Reshaping a minibinder against RimP

The starting design is a 91-residue helical minibinder that lays its second helix across ribosome maturation factor RimP, from the Bacteroidota/Chlorobiota group, with its first and third helices reaching the target on either side. Every structure and outcome here is computed, so effects on binding are plausible predictions rather than measurements.

The target sequence: MSPSFLYMIDKNKIDKLVNDTLKESSLFVVELKVDSQNNISVIIDGDEGVSIDKCVEVSRLIEGSLDREEEDFELSVSSYGIDKPILLHRQYKKYIEKAIELSLDDNSIKRGILHSFDDVNLFLKEELVKKKGPKSKSKKMIVGDTIEIPFEKIKLAKGVIVF

The starting binder: SLVRETRRILRKLKEAIKSQRFLKAAMNDMREFIWFNVDDPEILAEYLKYQRKITSYLKRGTRRGRRKAEKVEKKMVEFLERLEKLLEELE

On the binder's first helix, Arg8 and Lys12 form salt bridges with RimP's Asp53. On the second, Asp29 hydrogen bonds to the backbone of target Ile52, while Arg31, Glu32 and Trp35 gather around target Ile82. The third helix meets RimP's Ile161 and Phe163. Each step makes one substitution in the current lead, the top-ranked design up to that point.

What happens when binder Glu32 changes to Gln? The glutamate lies against target Ile82, hydrogen bonds to its backbone and forms a salt bridge with target Lys94. The variant ranks far higher and becomes the current lead. Gln32 stays against Ile82, gives up the salt bridge and bonds to the backbone of target Glu48 instead. Elsewhere, binder Ala26 meets target Ile52, binder Asp40 pairs with target Lys139, and binder Trp35 trades target Lys98 for Gly159. A neutral amide, which can donate hydrogen bonds, probably suits this partly nonpolar spot better than a carboxylate does.

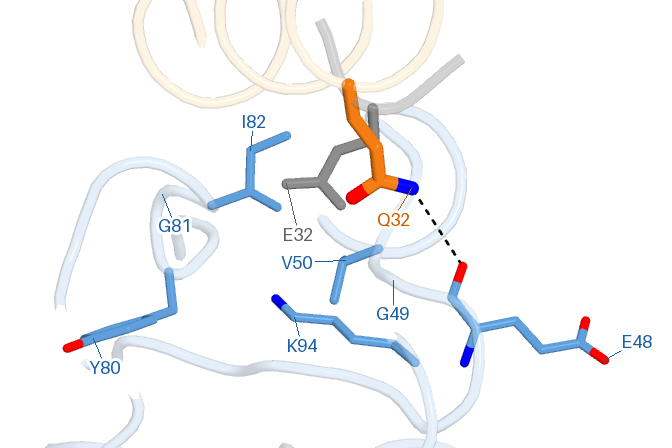
Binder Glu32 to Gln, with the old side chain in gray, the new one in orange, and target residues including Glu48, Ile82 and Lys94 in blue. Here and below, any dashes link polar atoms that lie close in one sampled model; the discussion ignores those that don't recur across predictions.

How does Lys24 to Gln fare? This lysine on the binder's second helix sits near another positive charge, target Lys84. The ranking hardly moves, and the current lead stays. Gln24 makes no lasting contact with RimP, and the repulsion it removes may have been weak to begin with.

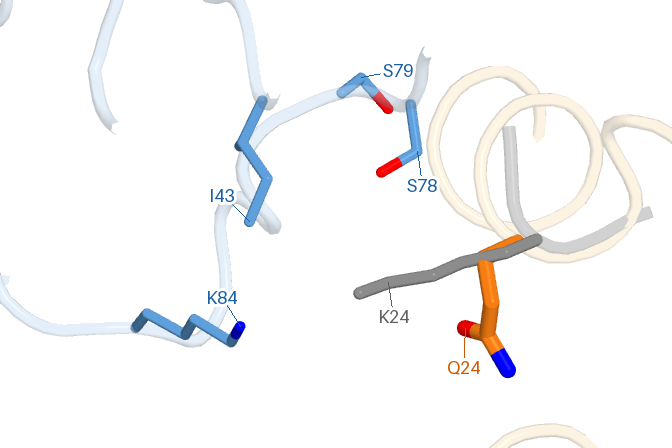
Binder Lys24 to Gln, shown with target Ile43, Ser78, Ser79 and Lys84.

What about Leu44 to Gly, in the binder's third helix? The leucine rests against target Ile161. This design ranks higher, and Gly44 is carried forward alongside Gln32. The glycine has no consistent partner on the target. Binder Trp35 regains target Lys98, while Gln32 loses its bond to target Glu48. These contacts do not explain the gain, especially since glycine usually destabilizes a helix.

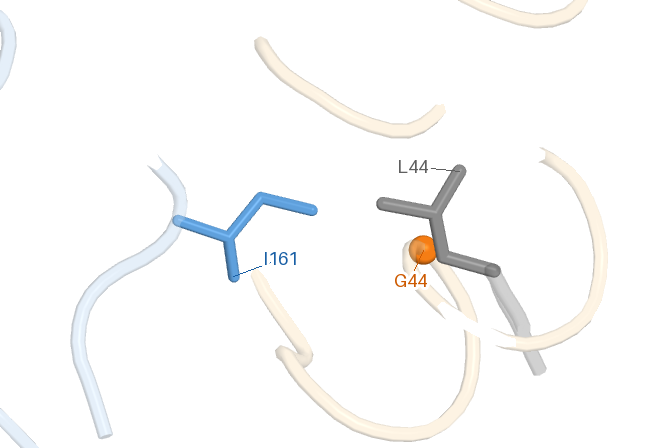
Binder Leu44 to Gly, shown with target Ile161.

What does Arg31 to Leu do? In the current lead, this second-helix arginine leans on target Ile82. The leucine version ranks higher and takes over as the current lead. Leu31 touches both Ile82 and Asp83 of RimP, the bond from binder Gln32 to target Glu48 returns, and binder Trp35 lets go of target Lys98. Leucine plausibly covers the nonpolar Ile82 without the cost of confining a long, charged side chain.

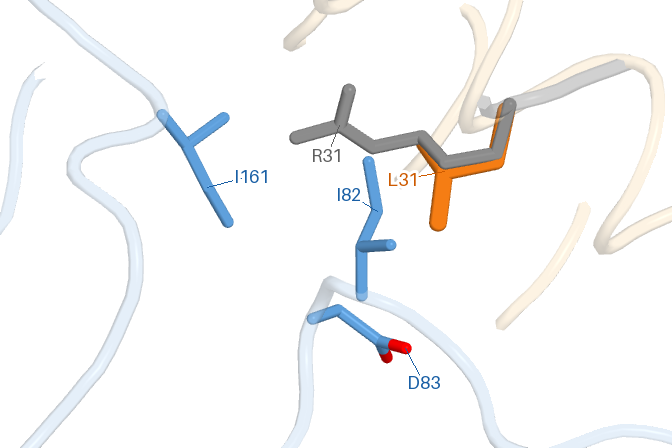
Binder Arg31 to Leu, with target Ile82, Asp83 and Ile161.

How does a charge reversal, Arg52 to Glu, play out? From the binder's third helix, the arginine forms a salt bridge with target Asp83. The two designs rank about level, so Arg52 stays. Glu52 puts a negative charge near Asp83 with no clear penalty, which suggests that this pairing contributes little.

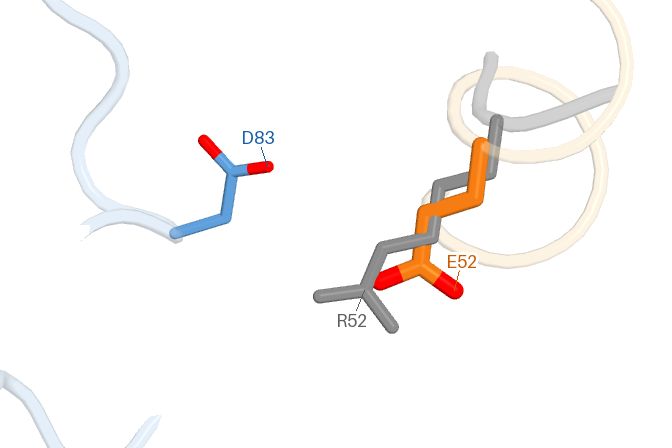
Binder Arg52 to Glu, with target Asp83.

What comes of changing binder Phe36 to His? The phenyl ring lies against target Tyr95 and Lys98. The rank is essentially unchanged, and the substitution is not kept. His36 touches Lys98 and hydrogen bonds to it but leaves Tyr95, while binder Trp35 also picks up Lys98. The polar gain may simply offset the lost aromatic contact.

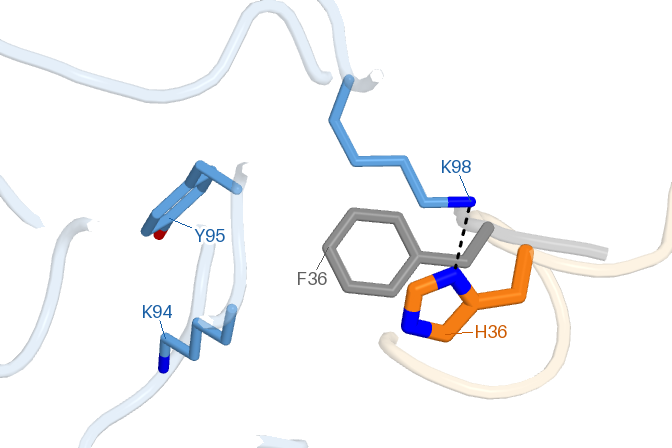
Binder Phe36 to His, beside target Lys94, Tyr95 and Lys98.

Does Pro41 to Glu make a difference? Near the start of the binder's third helix, the proline contacts target Lys139 and Val162. The result is roughly a tie, leaving the current lead in place. Glu41 rests on target Phe163 instead, as does binder Trp35, and binder Asp39 gains a hydrogen bond to target Ser138. This edge of the interface seems to allow several comparable arrangements.

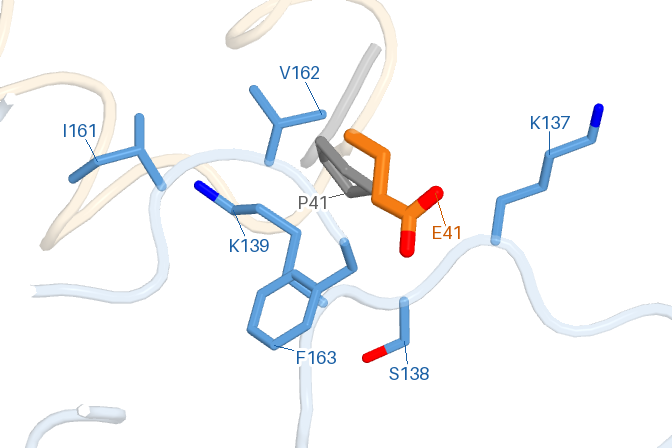
Binder Pro41 to Glu, with target residues including Ser138, Lys139, Val162 and Phe163.

How does a larger ring do, with binder Phe36 to Trp? The phenylalanine's partners are still target Tyr95 and Lys98. The variant ranks about the same and is set aside. Trp36 keeps both partners and extends to target Ile82 and Lys94, so touching more of the target does not by itself lift a design.

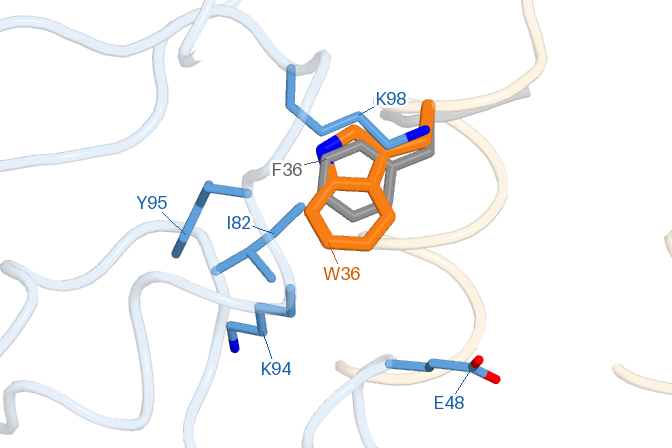
Binder Phe36 to Trp, with target residues including Ile82, Lys94, Tyr95 and Lys98.

What is the effect of Leu48 to Tyr? This leucine on the binder's third helix now sits against target Asp83. The ranking holds steady, and Leu48 remains. Tyr48 keeps the contact and adds a hydrogen bond to Asp83, and binder Trp35 reaches target Phe163, but binder Arg52 loses its salt bridge. Asp83 may just be exchanging one polar partner for another.

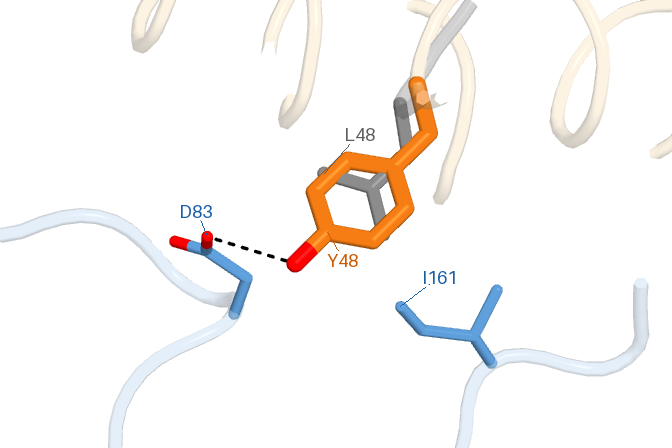
Binder Leu48 to Tyr, with target Asp83 and Ile161.

What if binder Asp39 is lengthened to Glu? This loop residue only grazes target Lys139 and Phe163. The design ranks neither clearly higher nor lower, so the aspartate stays. Glu39 finds no stable partner, as might be expected at the fringe of the site.

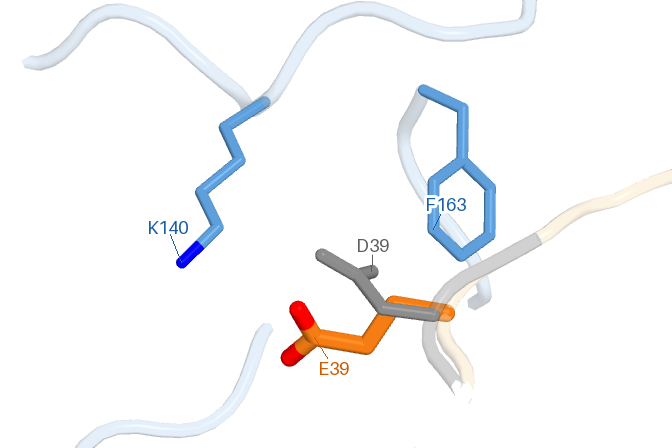
Binder Asp39 to Glu, shown with target Lys140 and Phe163.

How does the interface respond to Ala25 to Leu? This alanine on the binder's second helix nestles against target Cys55, and its backbone hydrogen bonds to target Ser78. The variant ranks far lower and is dropped. Leu25 touches target Ile52, Cys55 and Ser78, but the hydrogen bond is gone, and binder Phe22 loses its hold on target Ile52, Cys55 and Val56. New contacts from binder Gln32 and Trp35 do not compensate. The bulkier side chain probably crowds Phe22 off this nonpolar patch.

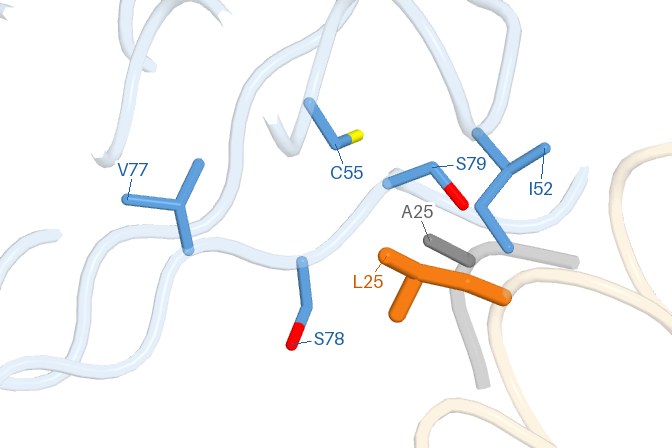
Binder Ala25 to Leu, with target residues including Ile52, Cys55 and Ser78.

What follows from binder Trp35 to Phe? The tryptophan spans target Ile82, Gly159, Val160 and Ile161, and hydrogen bonds to the Val160 backbone. This step leaves the rank about where it was, and Trp35 is retained. Phe35 contacts target Ile82, Tyr95, Val160 and Ile161 without that hydrogen bond, and binder Gln32 loses its bond to target Glu48. Aromatic cover of this surface appears to matter more than either bond.

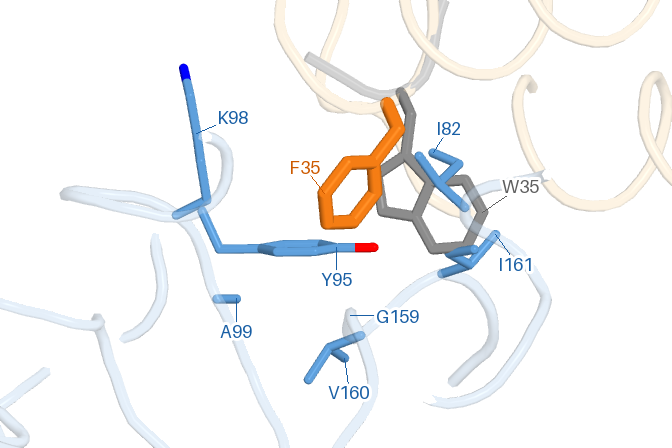
Binder Trp35 to Phe, with target residues including Ile82, Tyr95, Val160 and Ile161.

Where does binder Asn28 to Leu land? The asparagine hydrogen bonds to both the backbone and side chain of target Ser79 and lies against target Gly81. The design ranks far lower, so Asn28 stays. Leu28 touches target Ile82 instead, and the whole binder settles differently. Its Leu31 reaches target Ile161 and Phe163, while its Lys12 and Phe22 come away from target Ile52, and Phe22 also from Cys55. The asparagine's hydrogen bonds, which a leucine side chain cannot make, likely hold the helix in register.

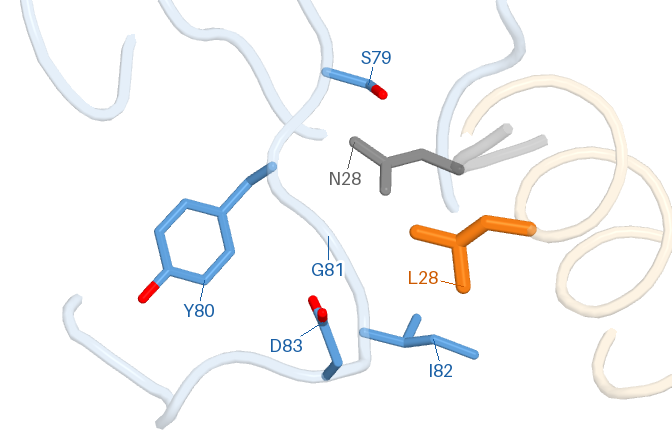
Binder Asn28 to Leu, along target residues Ser79 to Asp83.

And binder Ala26 to Leu? The alanine's methyl group meets target Ile52. The substitution ranks far lower and is discarded. Leu26 still touches Ile52, and binder Ala25 and Trp35 gain contacts, but binder Lys12, Phe22 and Gln32 lose their links to target Ile52, Cys55 and Glu48, respectively. The likely cause is too much bulk in a tight space.

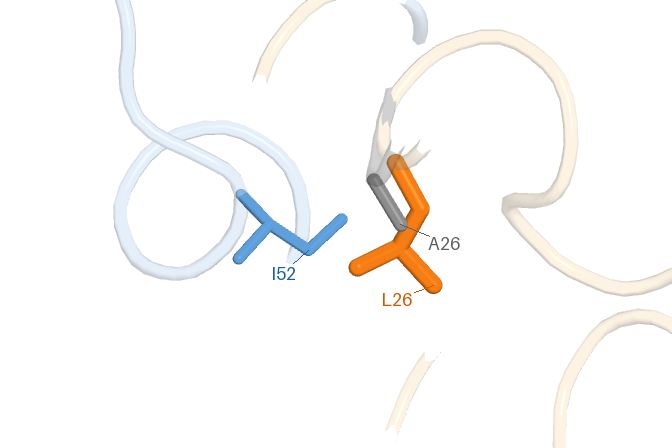
Binder Ala26 to Leu, beside target Ile52.

What does a nonpolar substitution, binder Lys24 to Ile, bring? The lysine still carries its positive charge near target Lys84. The variant ranks on a par with the current lead, which stands. Ile24 only brushes target Ser78, apparently finding little surface to bury.

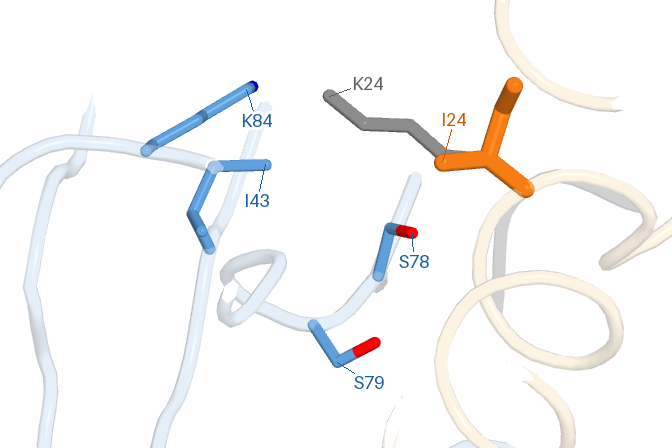
Binder Lys24 to Ile, shown with target Ile43, Ser78, Ser79 and Lys84.

How does Lys12 to Tyr work out on the binder's first helix? The lysine lies along target Ile52 and forms a salt bridge with target Asp53. There is no real change in rank, and Lys12 is kept. Tyr12 touches both residues and hydrogen bonds to Asp53, perhaps standing in for the salt bridge. Other contacts reshuffle in both directions: binder Gln32 gains target Gly49, for example, while binder Phe22 loses target Cys55.

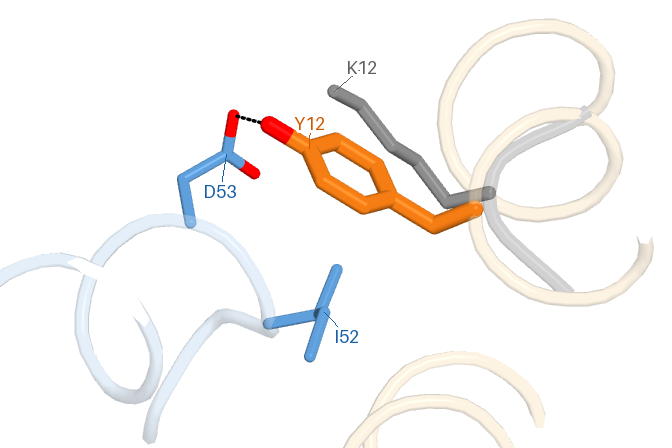
Binder Lys12 to Tyr, with target Ile52 and Asp53.

What happens with binder Lys24 to Trp? Here a large ring replaces the charge that neighbors target Lys84. The design ranks much the same and is not adopted. Trp24 merely skims target Ser78 and Ser79. With glutamine, isoleucine and tryptophan all matching lysine, this position probably adds little to the interface.

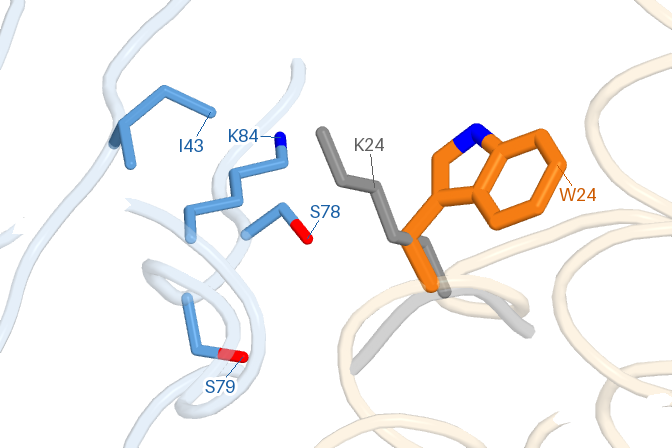
Binder Lys24 to Trp, shown with target Ile43, Ser78, Ser79 and Lys84.

The best design overall combines Glu32 to Gln, Leu44 to Gly and Arg31 to Leu. It ranks far higher than the start, and its interface is predicted with confidence.

Its sequence: SLVRETRRILRKLKEAIKSQRFLKAAMNDMLQFIWFNVDDPEIGAEYLKYQRKITSYLKRGTRRGRRKAEKVEKKMVEFLERLEKLLEELE

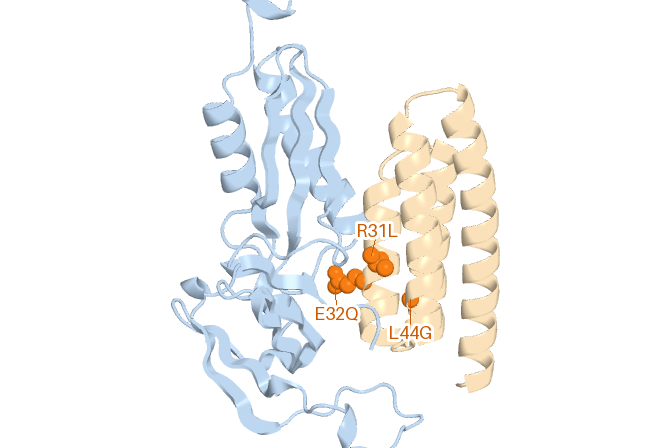
The final complex, with RimP in pale blue, the binder in pale orange, and the substituted positions Leu31, Gln32 and Gly44 as orange spheres.

The predictions favor a binder whose second helix fits closely against RimP. They prefer small side chains at binder positions 25 and 26, facing target Cys55 and Ile52, with binder Phe22 covering the same patch. At position 28 they favor asparagine, hydrogen bonded to target Ser79. Around target Ile82 they prefer uncharged residues, leucine at 31 and glutamine at 32, and accept either tryptophan or phenylalanine at 35 to reach across to target Ile161. Glycine is favored over leucine at 44, for reasons the contacts leave open.

Binder positions 12, 24, 36, 39, 41, 48 and 52 tolerate the substitutions tried, and extra contacts there bring no clear predicted gain in binding. The things to avoid are charged residues like the original ones at 31 and 32, added bulk at 25 or 26, and the loss of the hydrogen-bonding side chain at 28.